# Designing a minibinder against a TonB-dependent receptor-like barrel

A glutamate on one of the target's strands meets the starting binder in two ways: its backbone pairs with a binder strand, while its side chain forms salt bridges with arginines on a binder helix. The target is a TonB-dependent receptor-like beta-barrel domain-containing protein from Methylosinus sporium, and the minibinder has 63 residues. Every structure and every effect on binding described here is a computed prediction, not a measurement.

Target sequence: MQPQYPNTTNDGTIQTFDPLKGDQIEFGVKADLTDKLSGTASIYQIELDNVTTADPDPTRATNGYKVQTGRQRSRGVEIDASYKIAPGWNFLLAYGHTDVRIVADSNYVVGSRTPFVPQDTLRLWSIYEAQSGDFAGLGFGGGMRFVGSRTTNLVSQTTPNLVVTLGAYATFDALAYYKYENAKLSVNVRNLFDARYREASPSSAWLFPSEPLNATLRLEVTF

Starting binder: MEFFPYKEGFEITYREIEEQKRRMRERGVEVDDQQAILMLLFLKRLEYRARRKSIFDKVMDSL

The predicted pose of the binder on its target:
């Protein structure tokens, strides 16, 4: 095990540290609720100890010394479901709620939210495939991805700072395919409406560019 | 219907922290170790969820 990462202080001292370790606890349910509806729901908690943080002594902190007294926690809810609306017509849902926070730290406020991590994400898909008639094997669908609001910075204990947030956004995807004998031709379109969104702080500089509209054509043949 | 209690050890390595900081730097953002670790708690949970092959993932993979 190579758990330590060294820290070289301003006065040339090399500090070594124990590995970051934690535990995950989870409770959940997986069920086929009806012939048409299946899903999984779970809750979890992860606690991580031995997080390095600045030394609480101001002189040592200024010289770059660190201590392993930090603690961080992730808590969440996850839901996945599949619903057969009708033969060949499926609806899919994936939801996540994630609360990742500092719970002990020498320089950041306890309870500060994780920068750039959304608390809520949602993915939906509705996909229909014709089961009979002249168009049997033709499928198409649309999907939505929602990403909740995000912060861009932690809150300092000693230097007041504003919490900058990025707004929530949603993007839409589409797919179509045709199955014939042992072949399948498909088209997938991501970010169908060419939505623009920010991945970083809206400071005086421009942020990361949004994921552009794109399409992929694929041919599969099974022998 | 299945219920699952679960407990597992969880580890973040130095290499993972430095790689996360590099990924953020490529996006024009400098983060410290504490910020990188917070992000890894989120990302590693996503990886864990993906490994379990949810009903959502199974259907999407079949398309």

Each variant mutates the current lead, initially the starting binder, and is compared with it.

## 1. What does Val29Pro do in the loop between helices?

It brings a predicted gain and becomes the current lead. Val29 rests against the target's Phe116 and Phe208, whereas proline only grazes target Ala200. These contacts do not explain the gain; proline may help by stiffening the loop.

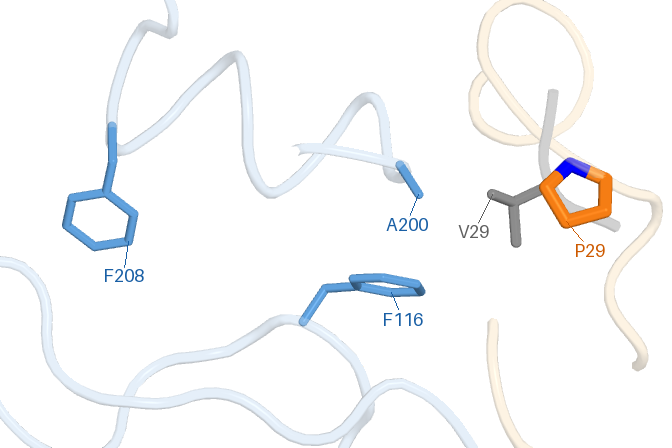
Val29Pro, with the old side chain in gray, the new one in orange, and target Phe116, Ala200 and Phe208 in blue. Each close-up shows one of several predicted models, with close polar atoms joined by dashes; the text follows the consensus of the predictions, so the two can differ.

## 2. How do Met39Ile, Tyr48Arg and Ile55Val fare together?

The variant is computed to be neutral and is set aside. Ile39 gives up methionine's contacts with target Val117 and Ser203. Arg48 replaces a hydrogen bond to target Glu26 with a salt bridge, and Val55 sits much as isoleucine does. Opposing effects could be cancelling.

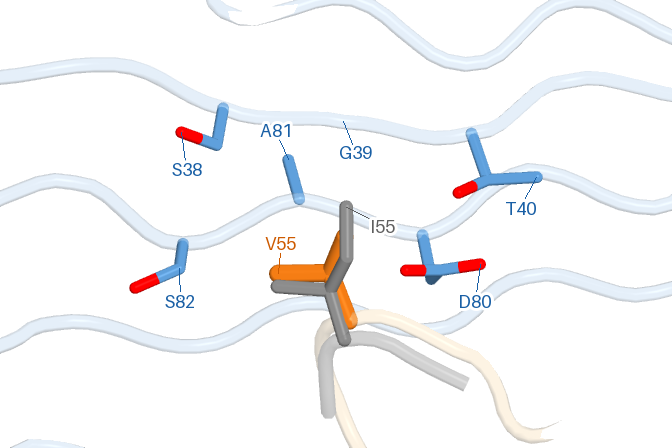
Ile55Val near target Ser38, Gly39, Asp80 and Ser82.

## 3. Does Lys7Arg matter on the binder's strand?

No real change is predicted, so the lead keeps lysine. Both side chains lie against target Ile25, and arginine adds a salt bridge to target Asp23. Competition from water may leave that bridge worth little.

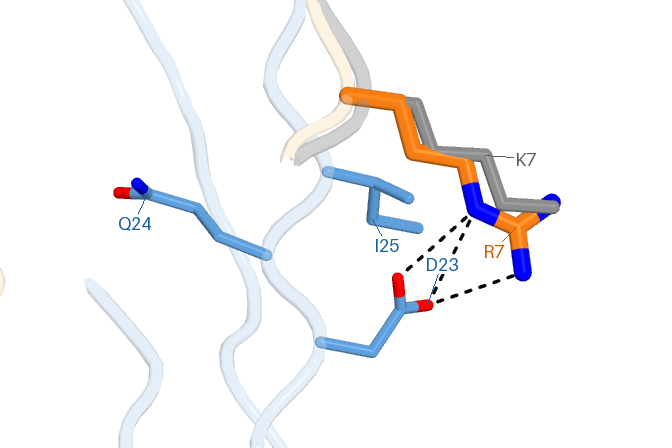
Lys7Arg beside target Asp23, Gln24 and Ile25.

## 4. What comes of pairing Phe42Tyr with Tyr48Arg?

The pair is computed to be favorable, and both mutations are carried forward. In the second helix, Tyr42 retains target Thr98, Val100 and Val117 but loses Leu207. Arg48 again bridges to target Glu26, a good match of charges. It also appears in neutral variant 2, however, and neither mutation is isolated.

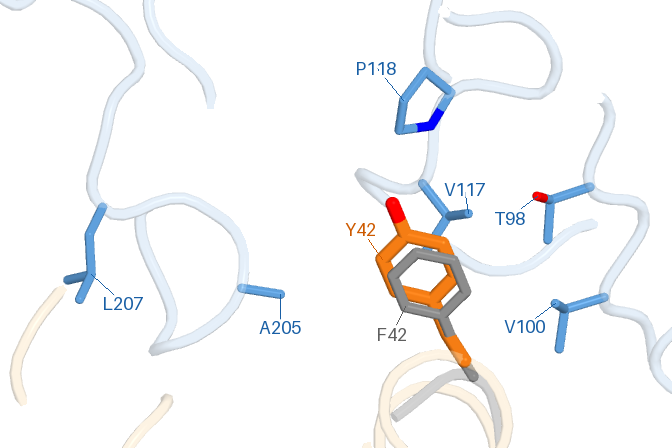
Phe42Tyr near target Thr98, Val100, Val117 and Leu207.

## 5. What is the effect of Phe3Leu?

The prediction is essentially unchanged, and Phe3 stays. Near the start of the binder's strand, leucine keeps the ring's contact with target Val29 but misses Phe27. That aromatic pairing appears dispensable.

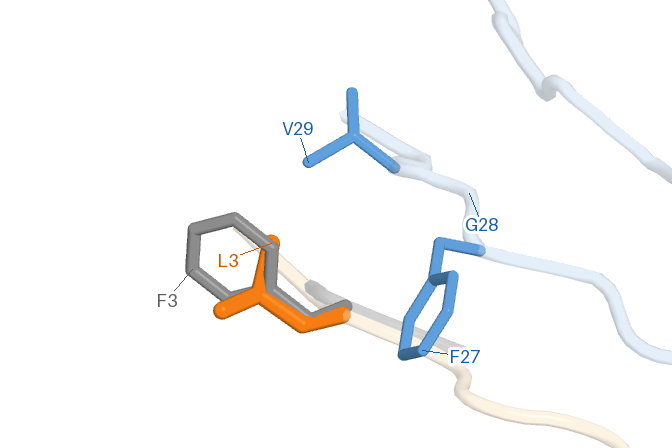
Phe3Leu beside target Phe27, Gly28 and Val29.

## 6. How does Asp32Ile fare just before the second helix?

This is a predicted loss, and Asp32 is retained. Isoleucine still touches target Tyr108 but cannot form aspartate's hydrogen bond to it. Nearby, binder Gln34 loses a backbone hydrogen bond with target Gln72. The position probably prefers a polar group.

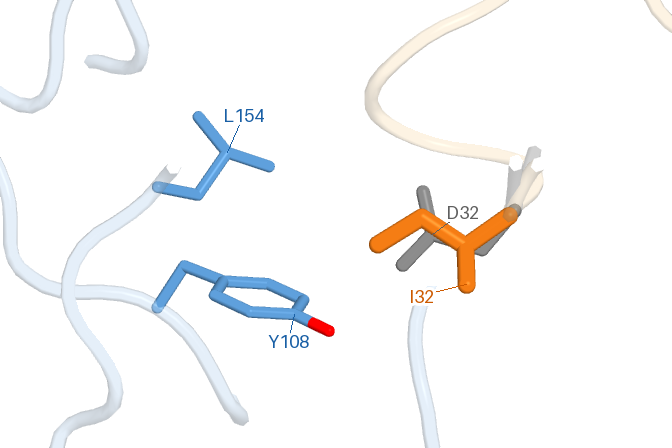
Asp32Ile near target Tyr108 and Leu154.

## 7. What follows from Leu41Met, Tyr42Trp and Met60Phe?

Together they are computed to be unfavorable and are dropped. Met41 has the same neighbors as leucine. Trp42 trades target Val100 for Pro118 and Pro202, while Phe60, in the third helix, adds target Ile127. The larger rings may fit less comfortably, but the contacts single out no cause.

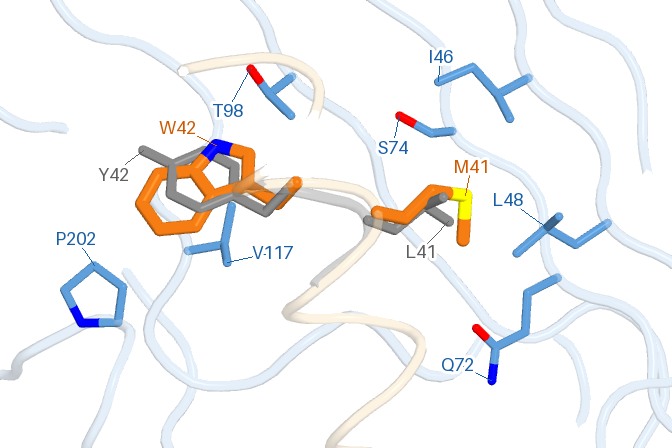
Leu41Met and Tyr42Trp among target Ile46, Leu48, Gln72, Thr98, Val117 and Pro202.

## 8. What happens with Arg23Asn and Leu38Gln?

A predicted loss leaves the current lead in place. Arg23, in the first helix, has little contact to lose. Leu38, in the second, nestles among target Gln72, Val100, Arg101, Ile102, Thr114 and Leu154; glutamine keeps only Gln72, Val100 and Thr114. A polar amide in this largely hydrophobic pocket is the likelier cause, though it is not tested alone.

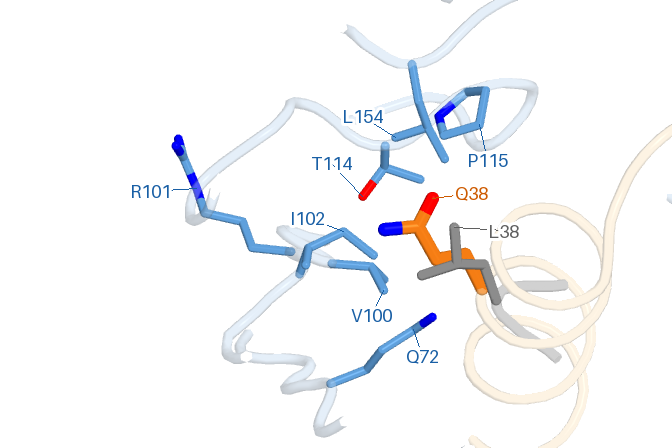
Leu38Gln among target Gln72, Val100, Ile102, Thr114 and Leu154.

## 9. Where do Lys7Arg, Ile37Thr and Ser54Gly take the design?

They yield a predicted gain, and all three enter the current lead. Arg7 again bridges to target Asp23. In the second helix, Ile37 touches target Leu20 and Gln72, whereas threonine hydrogen-bonds to Gln72 and meets Leu48 and Val51. Gly54, in a loop, loosens serine's contact with target Asp80. Since Lys7Arg alone is neutral, Thr37's mix of polar and nonpolar contacts is a plausible but unproven contributor.

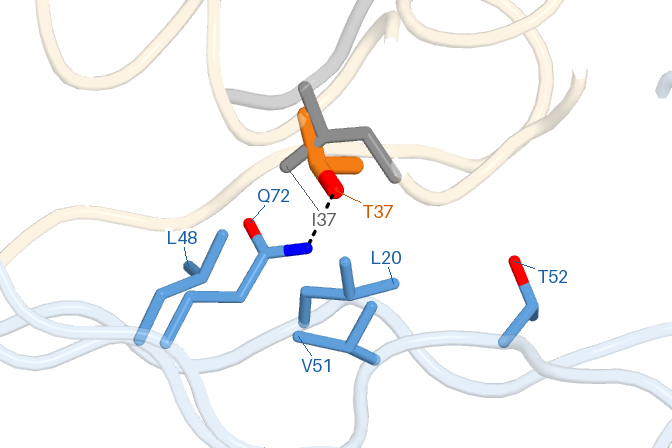
Ile37Thr near target Leu20, Leu48, Val51 and Gln72.

## 10. How do Leu38Thr and Arg49Glu perform?

The combination is computed to be unfavorable and is not kept. Thr38 hydrogen-bonds to target Gln72 and touches Thr114 but leaves most of leucine's pocket. Glu49 loses arginine's salt bridge to target Glu78 and brings negative charge toward an acidic patch. Either could be responsible.

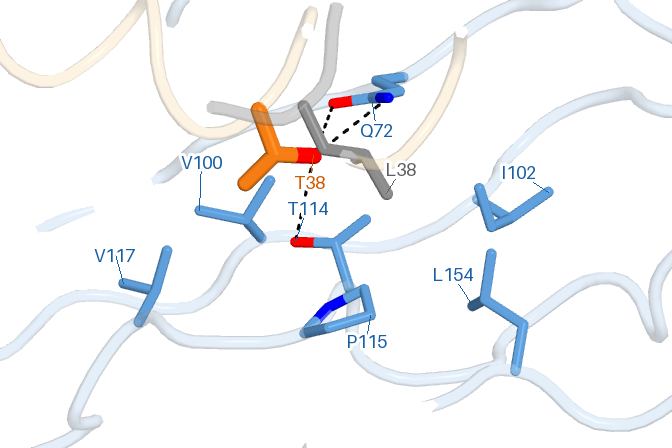
Leu38Thr among target Gln72, Val100, Ile102, Thr114 and Leu154.

## 11. What does Arg52Ala change?

Neither a gain nor a loss is predicted, and Arg52 remains. Alanine gives up salt bridges to target Glu26 and Glu78 and a hydrogen bond to Ser42. The binder's Arg45, Arg48 and Arg49 already serve those glutamates, which may make Arg52 redundant.

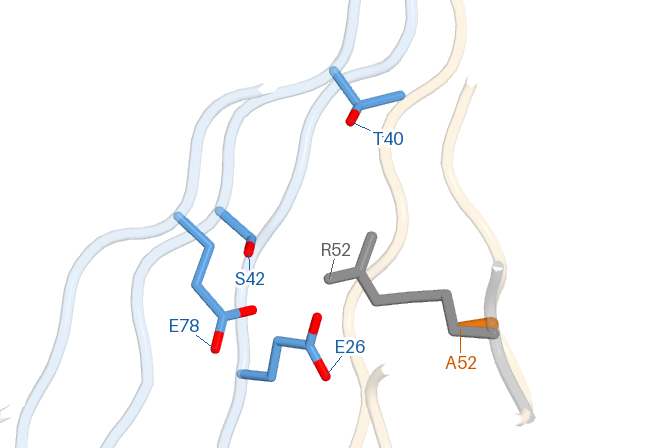
Arg52Ala near target Glu26, Ser42 and Glu78.

## 12. What do Glu8Ser and Thr37Ile do together?

The result is a predicted loss, so neither is adopted. Ser8 preserves the backbone pairing with target Gln24. Ile37 regains target Leu20 but loses Leu48 and the hydrogen bond to Gln72. Alongside variant 9, this suggests that threonine suits the position better, although an effect of Ser8 cannot be excluded.

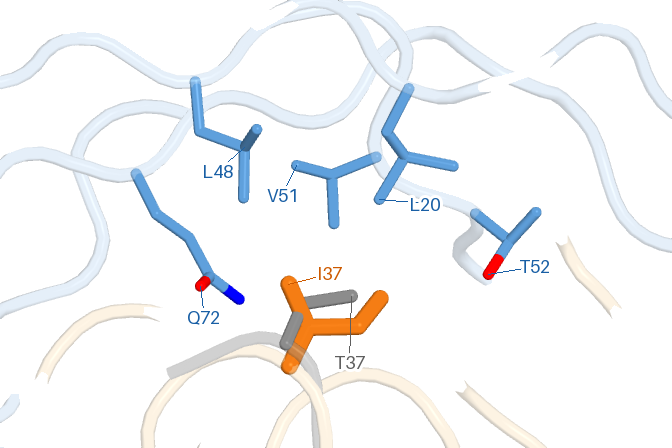
Thr37Ile near target Leu20, Leu48, Val51 and Gln72.

## 13. What is the outcome of Phe4Leu with Tyr14Val?

This variant is computed to be strongly unfavorable and is discarded. Phe4 lies across target Glu26, Gly28, Val29, Lys30, Thr40 and Ser42 and pairs its backbone with Gly28; leucine merely brushes Glu26. In the first helix, Tyr14 meets target Tyr5, Pro6, Asn7, Phe17 and Thr52 and hydrogen-bonds to Lys66, while valine reaches only Leu20. Both rings may be anchors, but their shares cannot be separated.

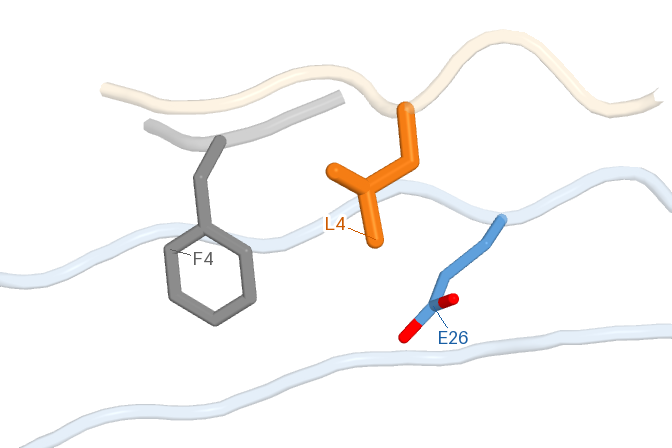
Phe4Leu near target Glu26, with the old binder laid onto the new pose.

## 14. Does Glu2Met make a difference?

It is computed to be neutral, and the lead keeps Glu2. Either residue pairs with target Lys30 through the backbone, which probably explains why the side chain matters little.

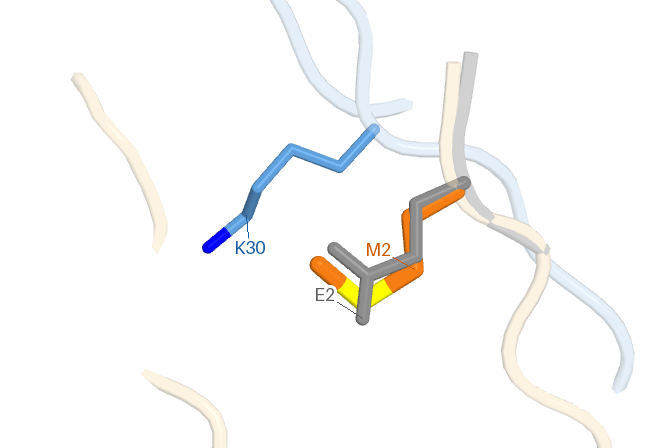
Glu2Met beside target Lys30.

## 15. How do Asp32Asn and Val59Ile compare with the current lead?

They are predicted to perform about the same and are left out. Asn32 preserves the hydrogen bond to target Tyr108, and Ile59, in the third helix, touches target Leu92 as valine does. Taken with variant 6, this suggests that hydrogen bonding matters more than charge at position 32.

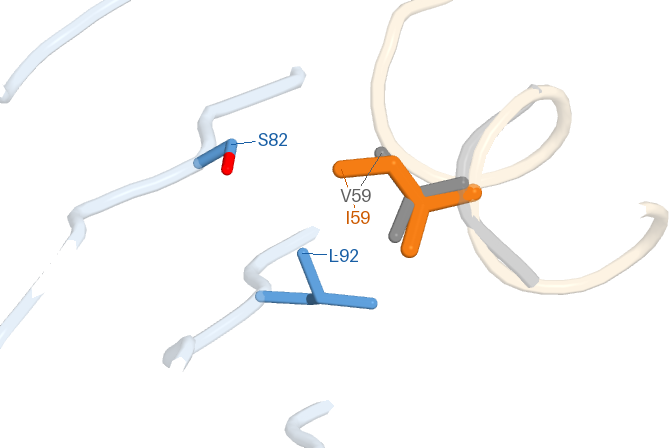
Val59Ile near target Ser82 and Leu92.

## 16. What does Leu41Tyr do midway along the second helix?

It causes a large predicted loss, and Leu41 stays. Leucine fits among target Ile46, Leu48, Gln72, Arg73 and Val100. Tyrosine keeps only Ile46 of these and hydrogen-bonds to target Gln24. Its rigid ring seems too bulky for a hollow where methionine keeps leucine's contacts.

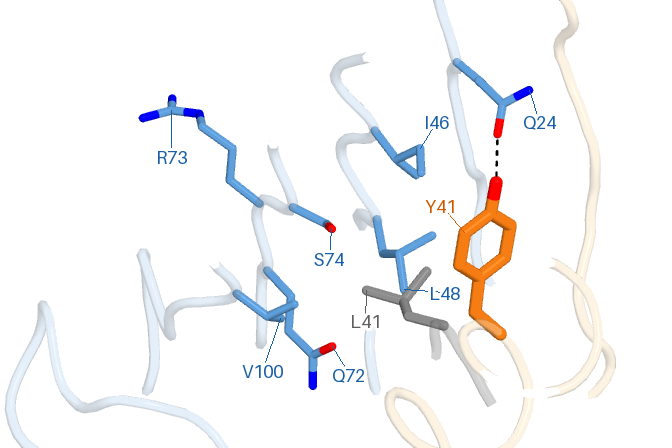
Leu41Tyr among target Gln24, Ile46, Leu48, Gln72 and Val100.

## 17. How does the design respond to Tyr42Glu?

The predicted effect is negligible, and Tyr42 is retained. Glutamate keeps target Val117 but loses the ring's contacts with Thr98 and Val100. An aromatic residue therefore seems unnecessary here.

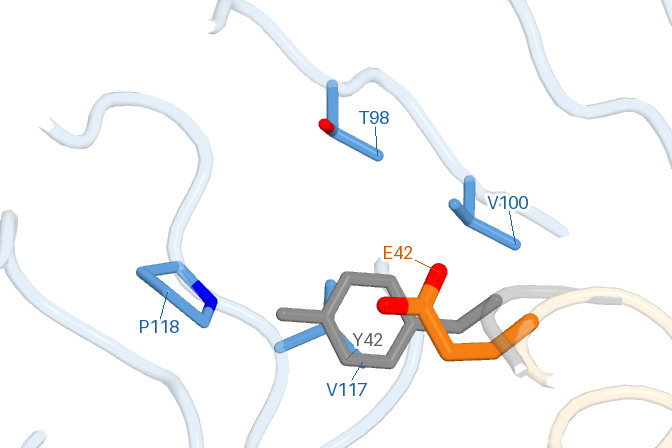
Tyr42Glu near target Thr98, Val100, Val117 and Pro118.

## What does this target want from a binder?

The best design is variant 9, which carries Lys7Arg, Val29Pro, Ile37Thr, Phe42Tyr, Tyr48Arg and Ser54Gly. It shows a large predicted gain over the start, and its interface is modelled with confidence.

Final binder: MEFFPYREGFEITYREIEEQKRRMRERGPEVDDQQATLMLLYLKRLERRARRKGIFDKVMDSL

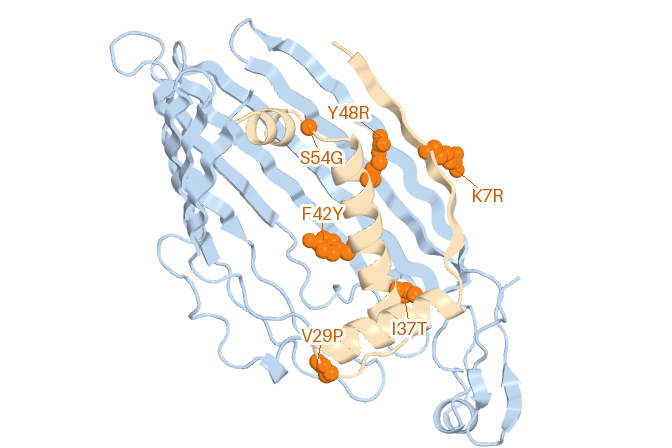
The final complex, with the target in pale blue, the binder in pale orange, and side chains that differ from the start as orange spheres.

The predictions favor a binder strand paired with the target's backbone from Leu20 to Lys30, with hydrophobic helix residues filling the hollows around target Val100. The clearest preference is for leucine at binder position 41. Leu38, the rings of Phe4 and Tyr14, and the hydroxyl of Thr37 also look valuable, though that evidence comes from combined mutations. Proline is favored at 29, and a small hydrogen-bonding side chain at 32.

Binder arginines at 45, 48 and 49 complement target Glu26 and Glu78, while Arg52 appears expendable. Binder Phe56 and Met60 cover target Leu92 and Trp125, but neither is tested alone. Positions 2, 3, 7 and 42 each accept a substitution with little predicted effect.

The predictions argue against tyrosine at 41 and isoleucine at 32. More tentatively, they discourage polar residues at 38, an acid at 49, and shrinking the rings at 4 and 14.